The target is the repressor protein of phage PhiH1, from Natrialbaceae; the sequence used here may be a single domain of it. The site spans a loop, the helix that follows, and a pair of strands joined by a turn. The binder is a nanobody (VHH). All structures and outcomes described here come from computation, not from measurement.

Target sequence: MTDDDAEWMAPIDEELLELLRDEELFMPDQLAEEVEPRAPHVAYRCRELAKYGLATKHAMGMYDLSELGERYLAGDIDPSELEPEDA

Starting nanobody sequence: QVQLVESGGGSVQAGGSLRLSCAASGSTSSLDSMGWFRQAPGKEREGVAALVIETGKTYYANSVKGRFTVSLDNAKNTVYLQMNSLKPEDTALYYCAAGLQSKSPPYGGGYVNYWGQGTQVTVSA

A model of the two together, with the target as the first chain:
């Protein structure tokens, strides 16, 4: 683990979380239009963000920012201390 | 265990409006979200609009934002799609869709658990 990032996080994750700040729901394809990685990678990262609790994955594949995600963006969370949900 | 019945499809000229309805029945208390997908001939099925029942937050595909509105009547377990300013490229078979609540975050369905039969929307130039 580094002081700057958690090892499970990727460089794009914070940008995705910022895009999810809106009061709307998003599918990964919409988010992919706003960032450099292609849609499949964005979809993968969205799933990872949800597994660690920073985003909420709703039925039908829609995402929004979780309360924990809001606290992360506010600097209130050490993401290296987060654990993924079990399979 | 949940049945979805669509209505409201039809033919209109470009610029027109249609309102689709989808009534849900059965074990509806476990649903997380309801919404609409569409499939045009030769294309893959795509999400159009949806909402999360508990919060009312909505999703719209970029191609329909500002023209379509999804809404829910909780008393009737019915979701609506108001389609305005219709274009020929909106021509498709429209499916009502519903998904089940997740057991815990972030674990969720992420899937459509129930589909309606589909209702045709045809928009003439």
């Amino acid at each position: 683990m580094t002081d700057d990032d958690a090892e499970w996080m990727a460089p794009i994750d914070e940008e995705l979380l910022e895009l999810l700040r809106d009061e709307e729901l998003f599918m990964p394809d919409q988010l992919a239009e706003e960032v450099e990685p292609r849609a499949p990678h964005v979809a993968y990262r969205c799933r990872e963000l949800a597994k660690y609790g920073l985003a909420t994955k709703h039925a039908m594949g829609m995402y929004d920012l979780s309360e924990l995600g809001e606290r992360y963006l506010a600097g209130d969370i050490d993401p290296s201390e987060l654990e993924p949900e079990d399979a | 265990q949940v049945q979805l019945v669509e209505s409201g499809g039809g033919s209109v000229q470009a610029g027109g409006s249609l309102r689709l309805s989808c009534a849900a029945s059965g074990s509806t208390s476990s649903l997380d979200s309801m919404g609409w997908f569409r499939q045009a001939p030769g294309k893959e099925r795509e999400g159009v609009a949806a909402l999360v029942i508990e919060t009312g937050k909505t999703y719209y595909a970029n191609s329909v934002k500002g023209r379509f509105t999804v809404s829910l009547d909780n008393a009737k377990n019915t979701v609506y799609l108001q389609m305005n300013s219709l274009k020929p490229e909106d021509t498709a078979l429209y499916y009502c869709a519903a998904g089940l609540q997740s057991k815990s975050p972030p674990y969720g369905g992420g899937y459509v658990n129930y589909w309606g039969q589909g209702t045709q929307v045809t928009v003439s130039a």

Residues are numbered sequentially along each chain, not by an antibody scheme. On the target, the site comprises loop residues Glu23 to Met27, helical Gln30, Glu33 and Glu34, and the stretch from Lys57 to Asp64, with Met60 in the turn. Each variant is built on, and compared with, the best design so far, called the reference. Swaps always refer to the binder.

## Variant 1: Tyr111→Phe

With Tyr111→Phe, binding is expected to stay level with the reference, here the starting design. This CDR3 residue forms a backbone-to-backbone hydrogen bond with target Met60, and phenylalanine does the same. The tyrosine hydroxyl thus appears dispensable. The swap is not kept.

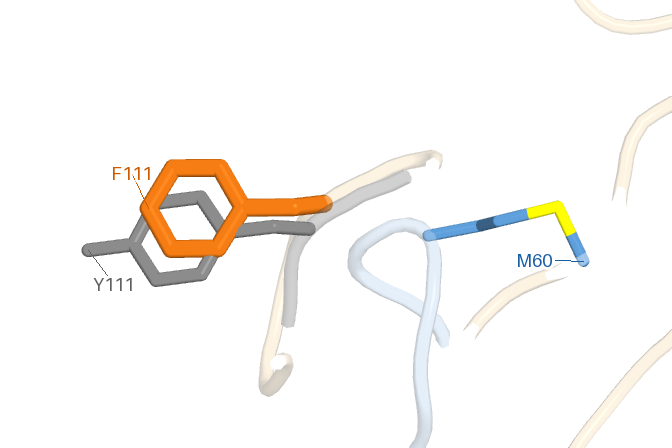
Tyr111→Phe near target Met60, with the old side chain in gray, the new one in orange and the target in blue. Only one of the repeated predictions is pictured each time, with dashes for its possible hydrogen bonds; the description keeps to bonds found in a majority of the models.

## Variant 2: Gly110→Ile

Once Gly110→Ile is made, the binder is predicted to grip the target about as tightly as the reference does. The CDR3 glycine has a backbone hydrogen bond with target Gly61, whereas isoleucine makes no lasting contact. Binder Gln101 gains a hydrogen bond to the backbone of target Lys57, which may offset the loss. The reference stands.

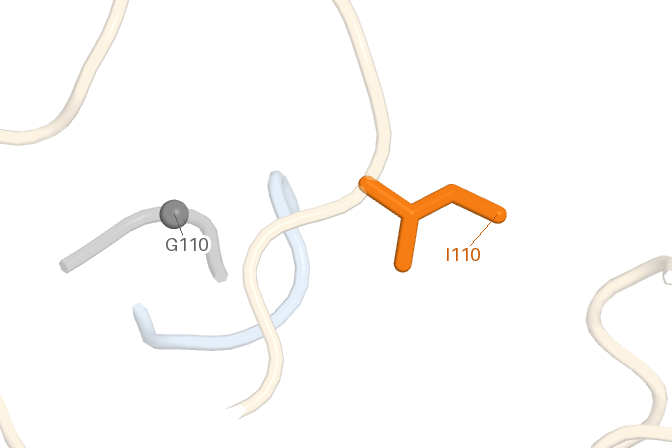
Gly110→Ile, with the old binder laid onto the new pose and no target residue close enough to be drawn.

## Variant 3: Tyr111→Val

Predicted binding strength for Tyr111→Val is level with the reference. The backbone hydrogen bond to target Met60 disappears, and valine only grazes target Ala59 and Met60. Neither that bond nor an aromatic ring seems essential here. The swap is not adopted.

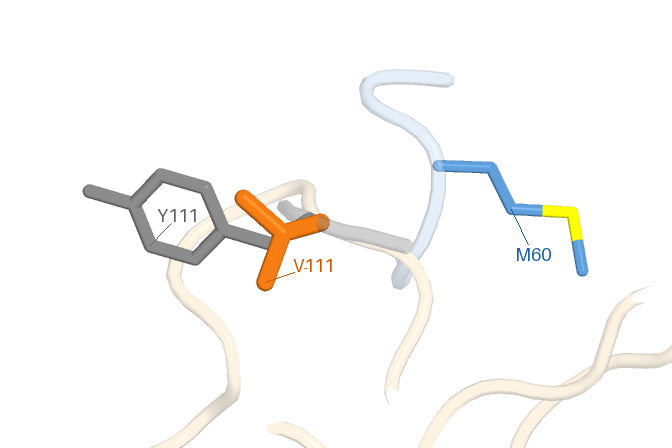
Tyr111→Val beside target Met60.

## Variant 4: Ser33→Tyr

Relative to the reference, Ser33→Tyr is predicted to strongly disfavor complex formation. The small CDR1 serine lightly touches target Ala59, Met60 and Met62; with tyrosine, the binder cannot be placed reliably on the target. A large ring probably has no room so close to the turn. Serine stays.

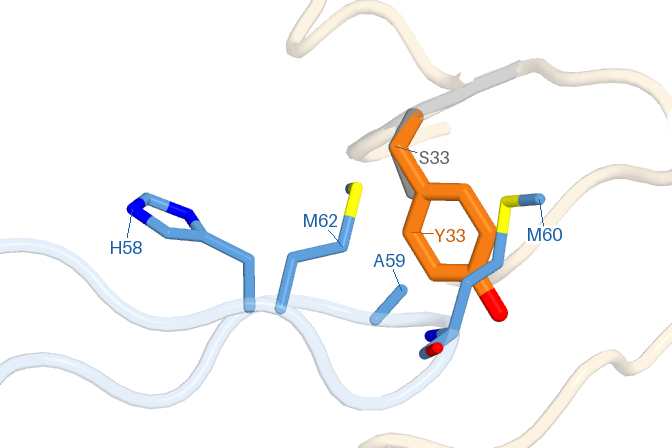
Ser33→Tyr laid onto the earlier design's pose, with target His58, Ala59, Met60 and Met62.

## Variant 5: Ala97→Met

When Ala97→Met is applied, predicted binding is essentially unchanged. Alanine, at the base of CDR3, scarcely reaches target Met60, while the longer methionine packs against it. Binder Tyr111 meanwhile trades its backbone bond with Met60 for a hydrogen bond to the target Lys57 backbone and packing against target His58. The rearrangement brings no evident net gain and is not kept.

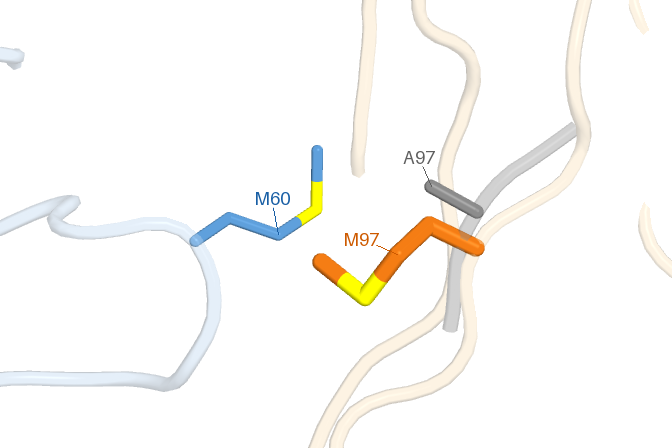
Ala97→Met next to target Met60.

## Variant 6: Gly35→Lys

For Gly35→Lys, modelled binding is far weaker than that of the reference. This CDR1 glycine is in marginal contact with target Met60, and the lysine variant yields no dependable binding arrangement. Lacking a side chain, glycine likely leaves space for the methionine, which lysine would crowd with a long, charged group. The swap is discarded.

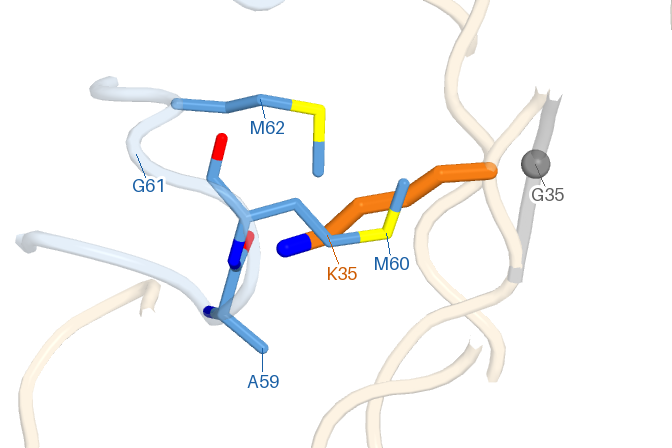
Gly35→Lys laid onto the earlier design's pose, with target Ala59, Met60, Gly61 and Met62.

## Variant 7: Thr58→Val + Tyr111→Glu

With Thr58→Val + Tyr111→Glu, binding is expected to increase relative to the reference. In CDR2, valine resembles threonine in shape and preserves the backbone hydrogen bond with target Leu25. Glu111 loses the backbone bond to target Met60 and only brushes Ala59 and Met60. These contacts do not explain the gain, and neither swap can be credited alone. Both are carried forward in the new reference.

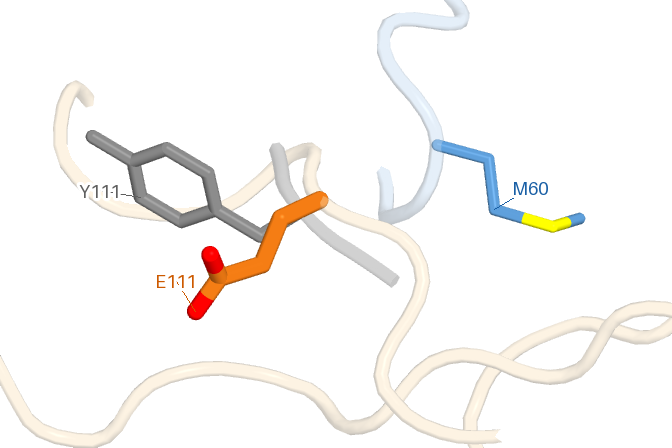
Tyr111→Glu, one of the two swaps, beside target Met60.

## Variant 8: Asp32→Glu

Once Asp32→Glu is made, the binder is predicted to hold the target more tightly than the reference does. The CDR1 aspartate packs against target Ala59 and hydrogen-bonds to its backbone. Glutamate keeps both contacts and adds packing and a hydrogen bond with target His58, suggesting that one extra methylene lets the carboxylate reach more of the strand. Elsewhere, binder Tyr59 gains packing against target Gln30, and binder Gly110 loses its bond to target Gly61. This variant becomes the reference.

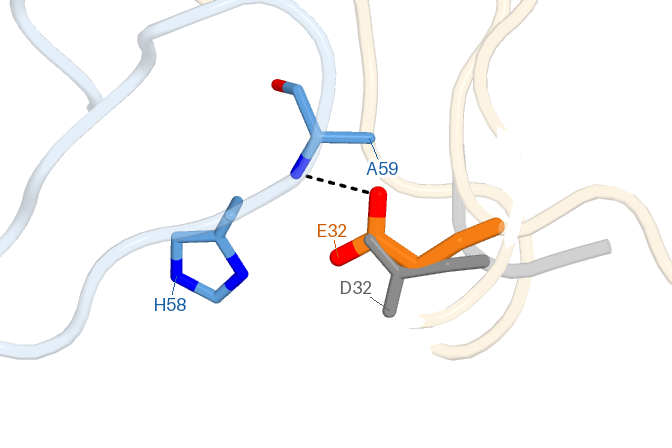
Asp32→Glu with target His58 and Ala59.

## Variant 9: Val112→Phe

Computed binding strength for Val112→Phe is lower than for the reference. The CDR3 valine rests against target Met60; phenylalanine contacts Ala59 as well, but the binder shifts. Binder Glu32 loses its packing and hydrogen bond with target Ala59, and binder Tyr59 gives up target Phe26 while gaining Met60. The ring seems to win local contact at the expense of the overall fit. Valine is retained.

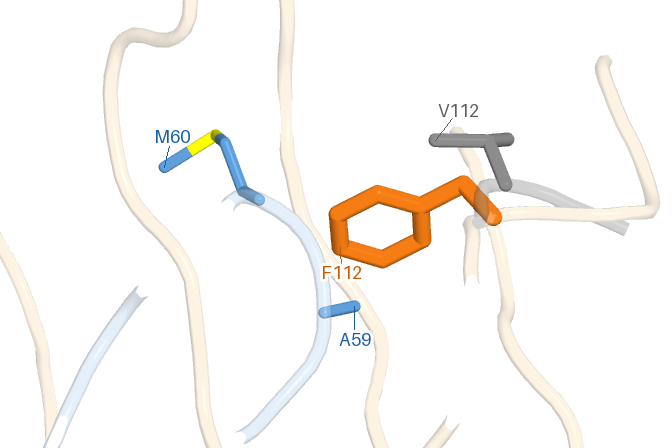
Val112→Phe with target Ala59 and Met60, the old binder laid onto the new pose.

## Variant 10: Leu100→Met

Relative to the reference, Leu100→Met is predicted to leave complex formation unaffected. Both hydrophobic side chains only skim target Ala59 from CDR3, so the position appears peripheral. New packing between binder Pro105 and target Asp86 brings no apparent benefit, and the reference is unchanged.

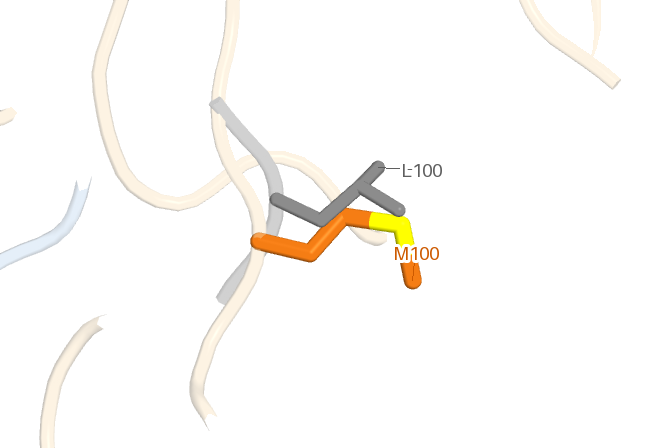
Leu100→Met, with no target residue near enough to be drawn.

## Variant 11: Tyr107→Leu

When Tyr107→Leu is applied, modelled binding persists at about the same strength. Neither side chain has a stable contact with the target from this CDR3 position, which is probably why removing the ring matters little. The swap is not kept.

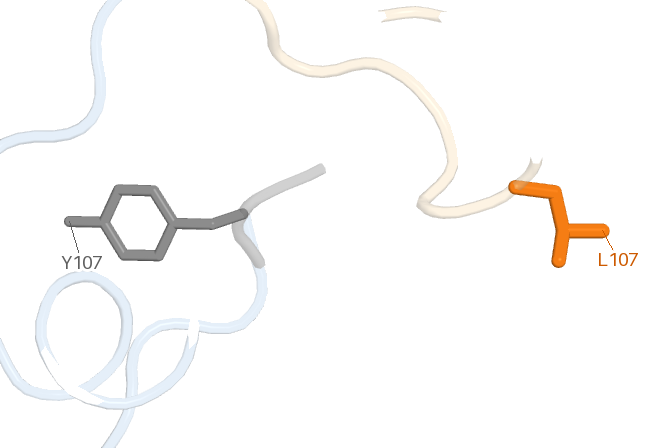
Tyr107→Leu, with the old binder laid onto the new pose and no target residue close enough to be drawn.

## Variant 12: Tyr59→Arg + Gly109→Arg

For Tyr59→Arg + Gly109→Arg, predicted binding is much weaker than that of the reference. In CDR2, Tyr59 lies against target Leu25, Phe26, Met27, Gln30 and Met62. Arginine adds a salt bridge with target Glu23 and hydrogen bonds to Gln30 and the Leu25 backbone, but loses both methionines. In CDR3, Arg109 makes a backbone hydrogen bond to target Lys57, where glycine had no regular contact.

Binder Val58 also loses its backbone bond with target Leu25, binder Lys65 switches from target Glu24 to Glu23, and binder Tyr107 gains packing against target Arg47. New polar contacts may be poor compensation for an aromatic ring on a largely hydrophobic patch, although the two swaps cannot be separated. Both are discarded.

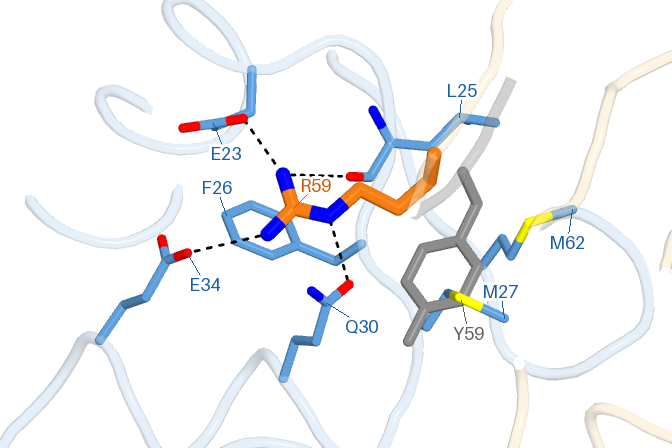
Tyr59→Arg with target Glu23, Leu25, Phe26, Met27, Gln30, Glu34 and Met62.

## Variant 13: Gly99→Trp + Tyr107→Phe

With Gly99→Trp + Tyr107→Phe, binding is expected to fall far below the reference. Both CDR3 residues gain contact: Trp99 presses against target Ala59 and Met60, which glycine hardly touched, and Phe107 meets target Lys57 and Ala87, where tyrosine had no steady partner. The pose moves, however, and binder Glu32 loses its packing against target His58 and Ala59 and its bond to the Ala59 backbone. Crowding by tryptophan is plausible, but that swap is not tested alone. Neither is kept.

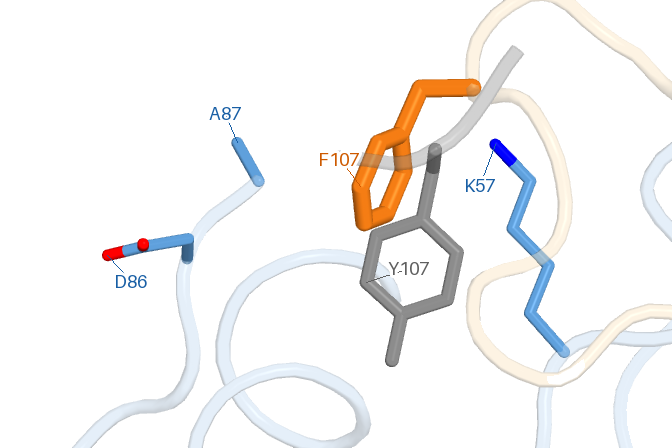
Tyr107→Phe with target Lys57, Asp86 and Ala87, the old binder laid onto the new pose.

## Variant 14: Pro106→Tyr

Once Pro106→Tyr is made, the predicted grip on the target is about the same as for the reference. This CDR3 proline has no persistent contact in the reference, and tyrosine only grazes target Ala50 and Glu85. Binder Gly110 regains its backbone bond with target Gly61, evidently too little to make a difference. Proline stays.

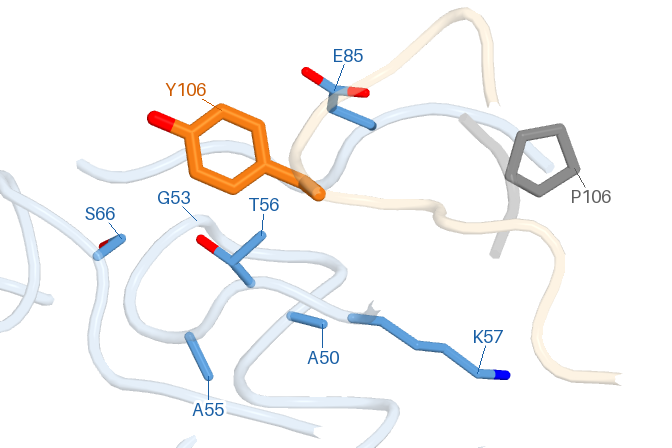
Pro106→Tyr with target Ala50, Lys57, Glu85 and nearby residues, the old binder laid onto the new pose.

## Variant 15: Gly109→Asp

Predicted binding strength for Gly109→Asp is higher than for the reference. Glycine has no steady contact, and aspartate only just touches target Lys57, but neighboring binder Gly110 now forms backbone hydrogen bonds with both target Met60 and Gly61. Aspartate may settle CDR3 against the turn, and its negative charge may suit the nearby lysine. This variant becomes the reference.

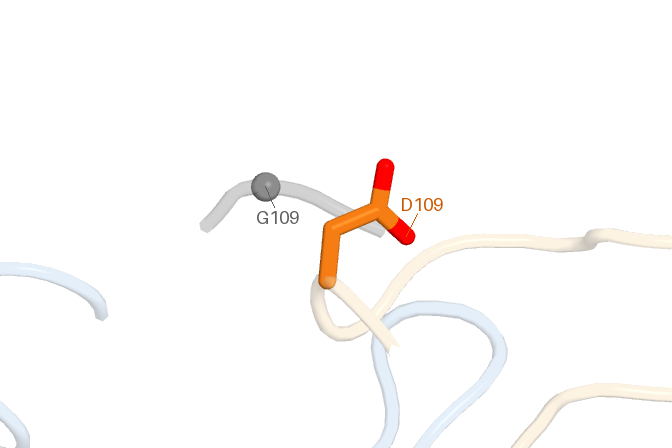
Gly109→Asp, with the old binder laid onto the new pose and no target residue close enough to be drawn.

## Variant 16: Glu32→Phe

Relative to the reference, Glu32→Phe is predicted to disfavor complex formation. Glutamate packs against and hydrogen-bonds to target His58 and Ala59, whereas phenylalanine, with no polar group in its side chain, merely brushes Ala59. Binder Ser33 takes over the packing and backbone bond with Ala59, but nothing replaces the His58 contacts, the likely cost. Glutamate is retained.

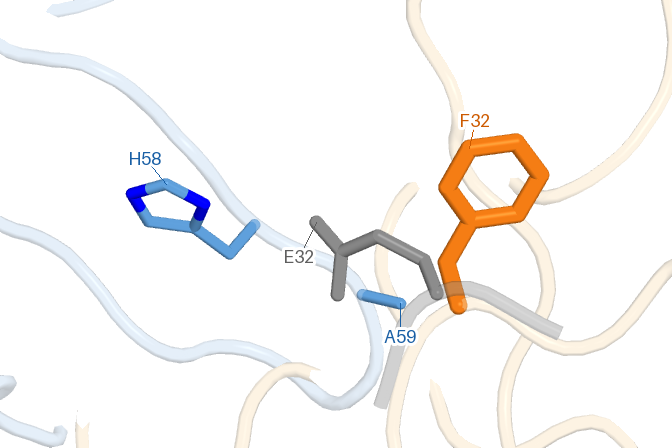
Glu32→Phe with target His58 and Ala59.

## The final design

The best design is variant 15, carrying Asp32→Glu + Thr58→Val + Gly109→Asp + Tyr111→Glu. Its predicted binding is far better than that of the start, and its interface is modelled with confidence. In this complex, binder Glu111 forms a salt bridge with target Lys57 and a backbone hydrogen bond with target Met60.

Final nanobody sequence: QVQLVESGGGSVQAGGSLRLSCAASGSTSSLESMGWFRQAPGKEREGVAALVIETGKVYYANSVKGRFTVSLDNAKNTVYLQMNSLKPEDTALYYCAAGLQSKSPPYGDGEVNYWGQGTQVTVSA

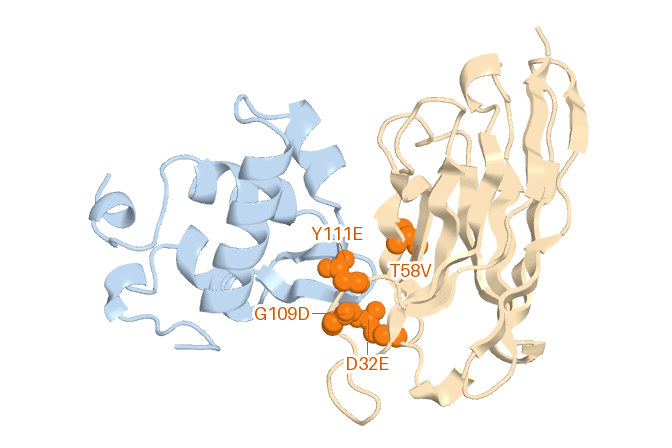
The final complex, with the target in pale blue, the binder in pale orange and side chains that differ from the start as orange spheres.

## What the target wants from a binder

The predictions favor a close fit around target Met60, which is enclosed by binder Ser33, Phe37 and Val112. Small residues suit binder positions 33 and 35, and valine suits 112 better than phenylalanine. At binder position 32, glutamate is preferred to aspartate or phenylalanine, apparently because it engages both target His58 and Ala59. Near target Lys57, the models favor Asp109; Glu111 also fits, though it was introduced only together with Val58.

The hydrophobic patch of target Leu25, Phe26, Met27 and Met62 is covered by binder Tyr59, helped by Ala50 and Val52, while binder Val58 pairs its backbone with Leu25. Around it, binder Lys57 and Lys65 form salt bridges with target Asp64 and Glu24, respectively, and binder Asn62 hydrogen-bonds to target Gln30 and Glu33. Of these binder residues, only positions 58 and 59 were varied.

The swaps tried singly at binder positions 97, 100, 106, 107 and 110 make little predicted difference. The models argue against bulk beside the Met60 turn and against losing the Glu32 contacts. Less certainly, since the evidence comes from paired swaps, they also argue against tryptophan at 99 and arginine at 59 or 109.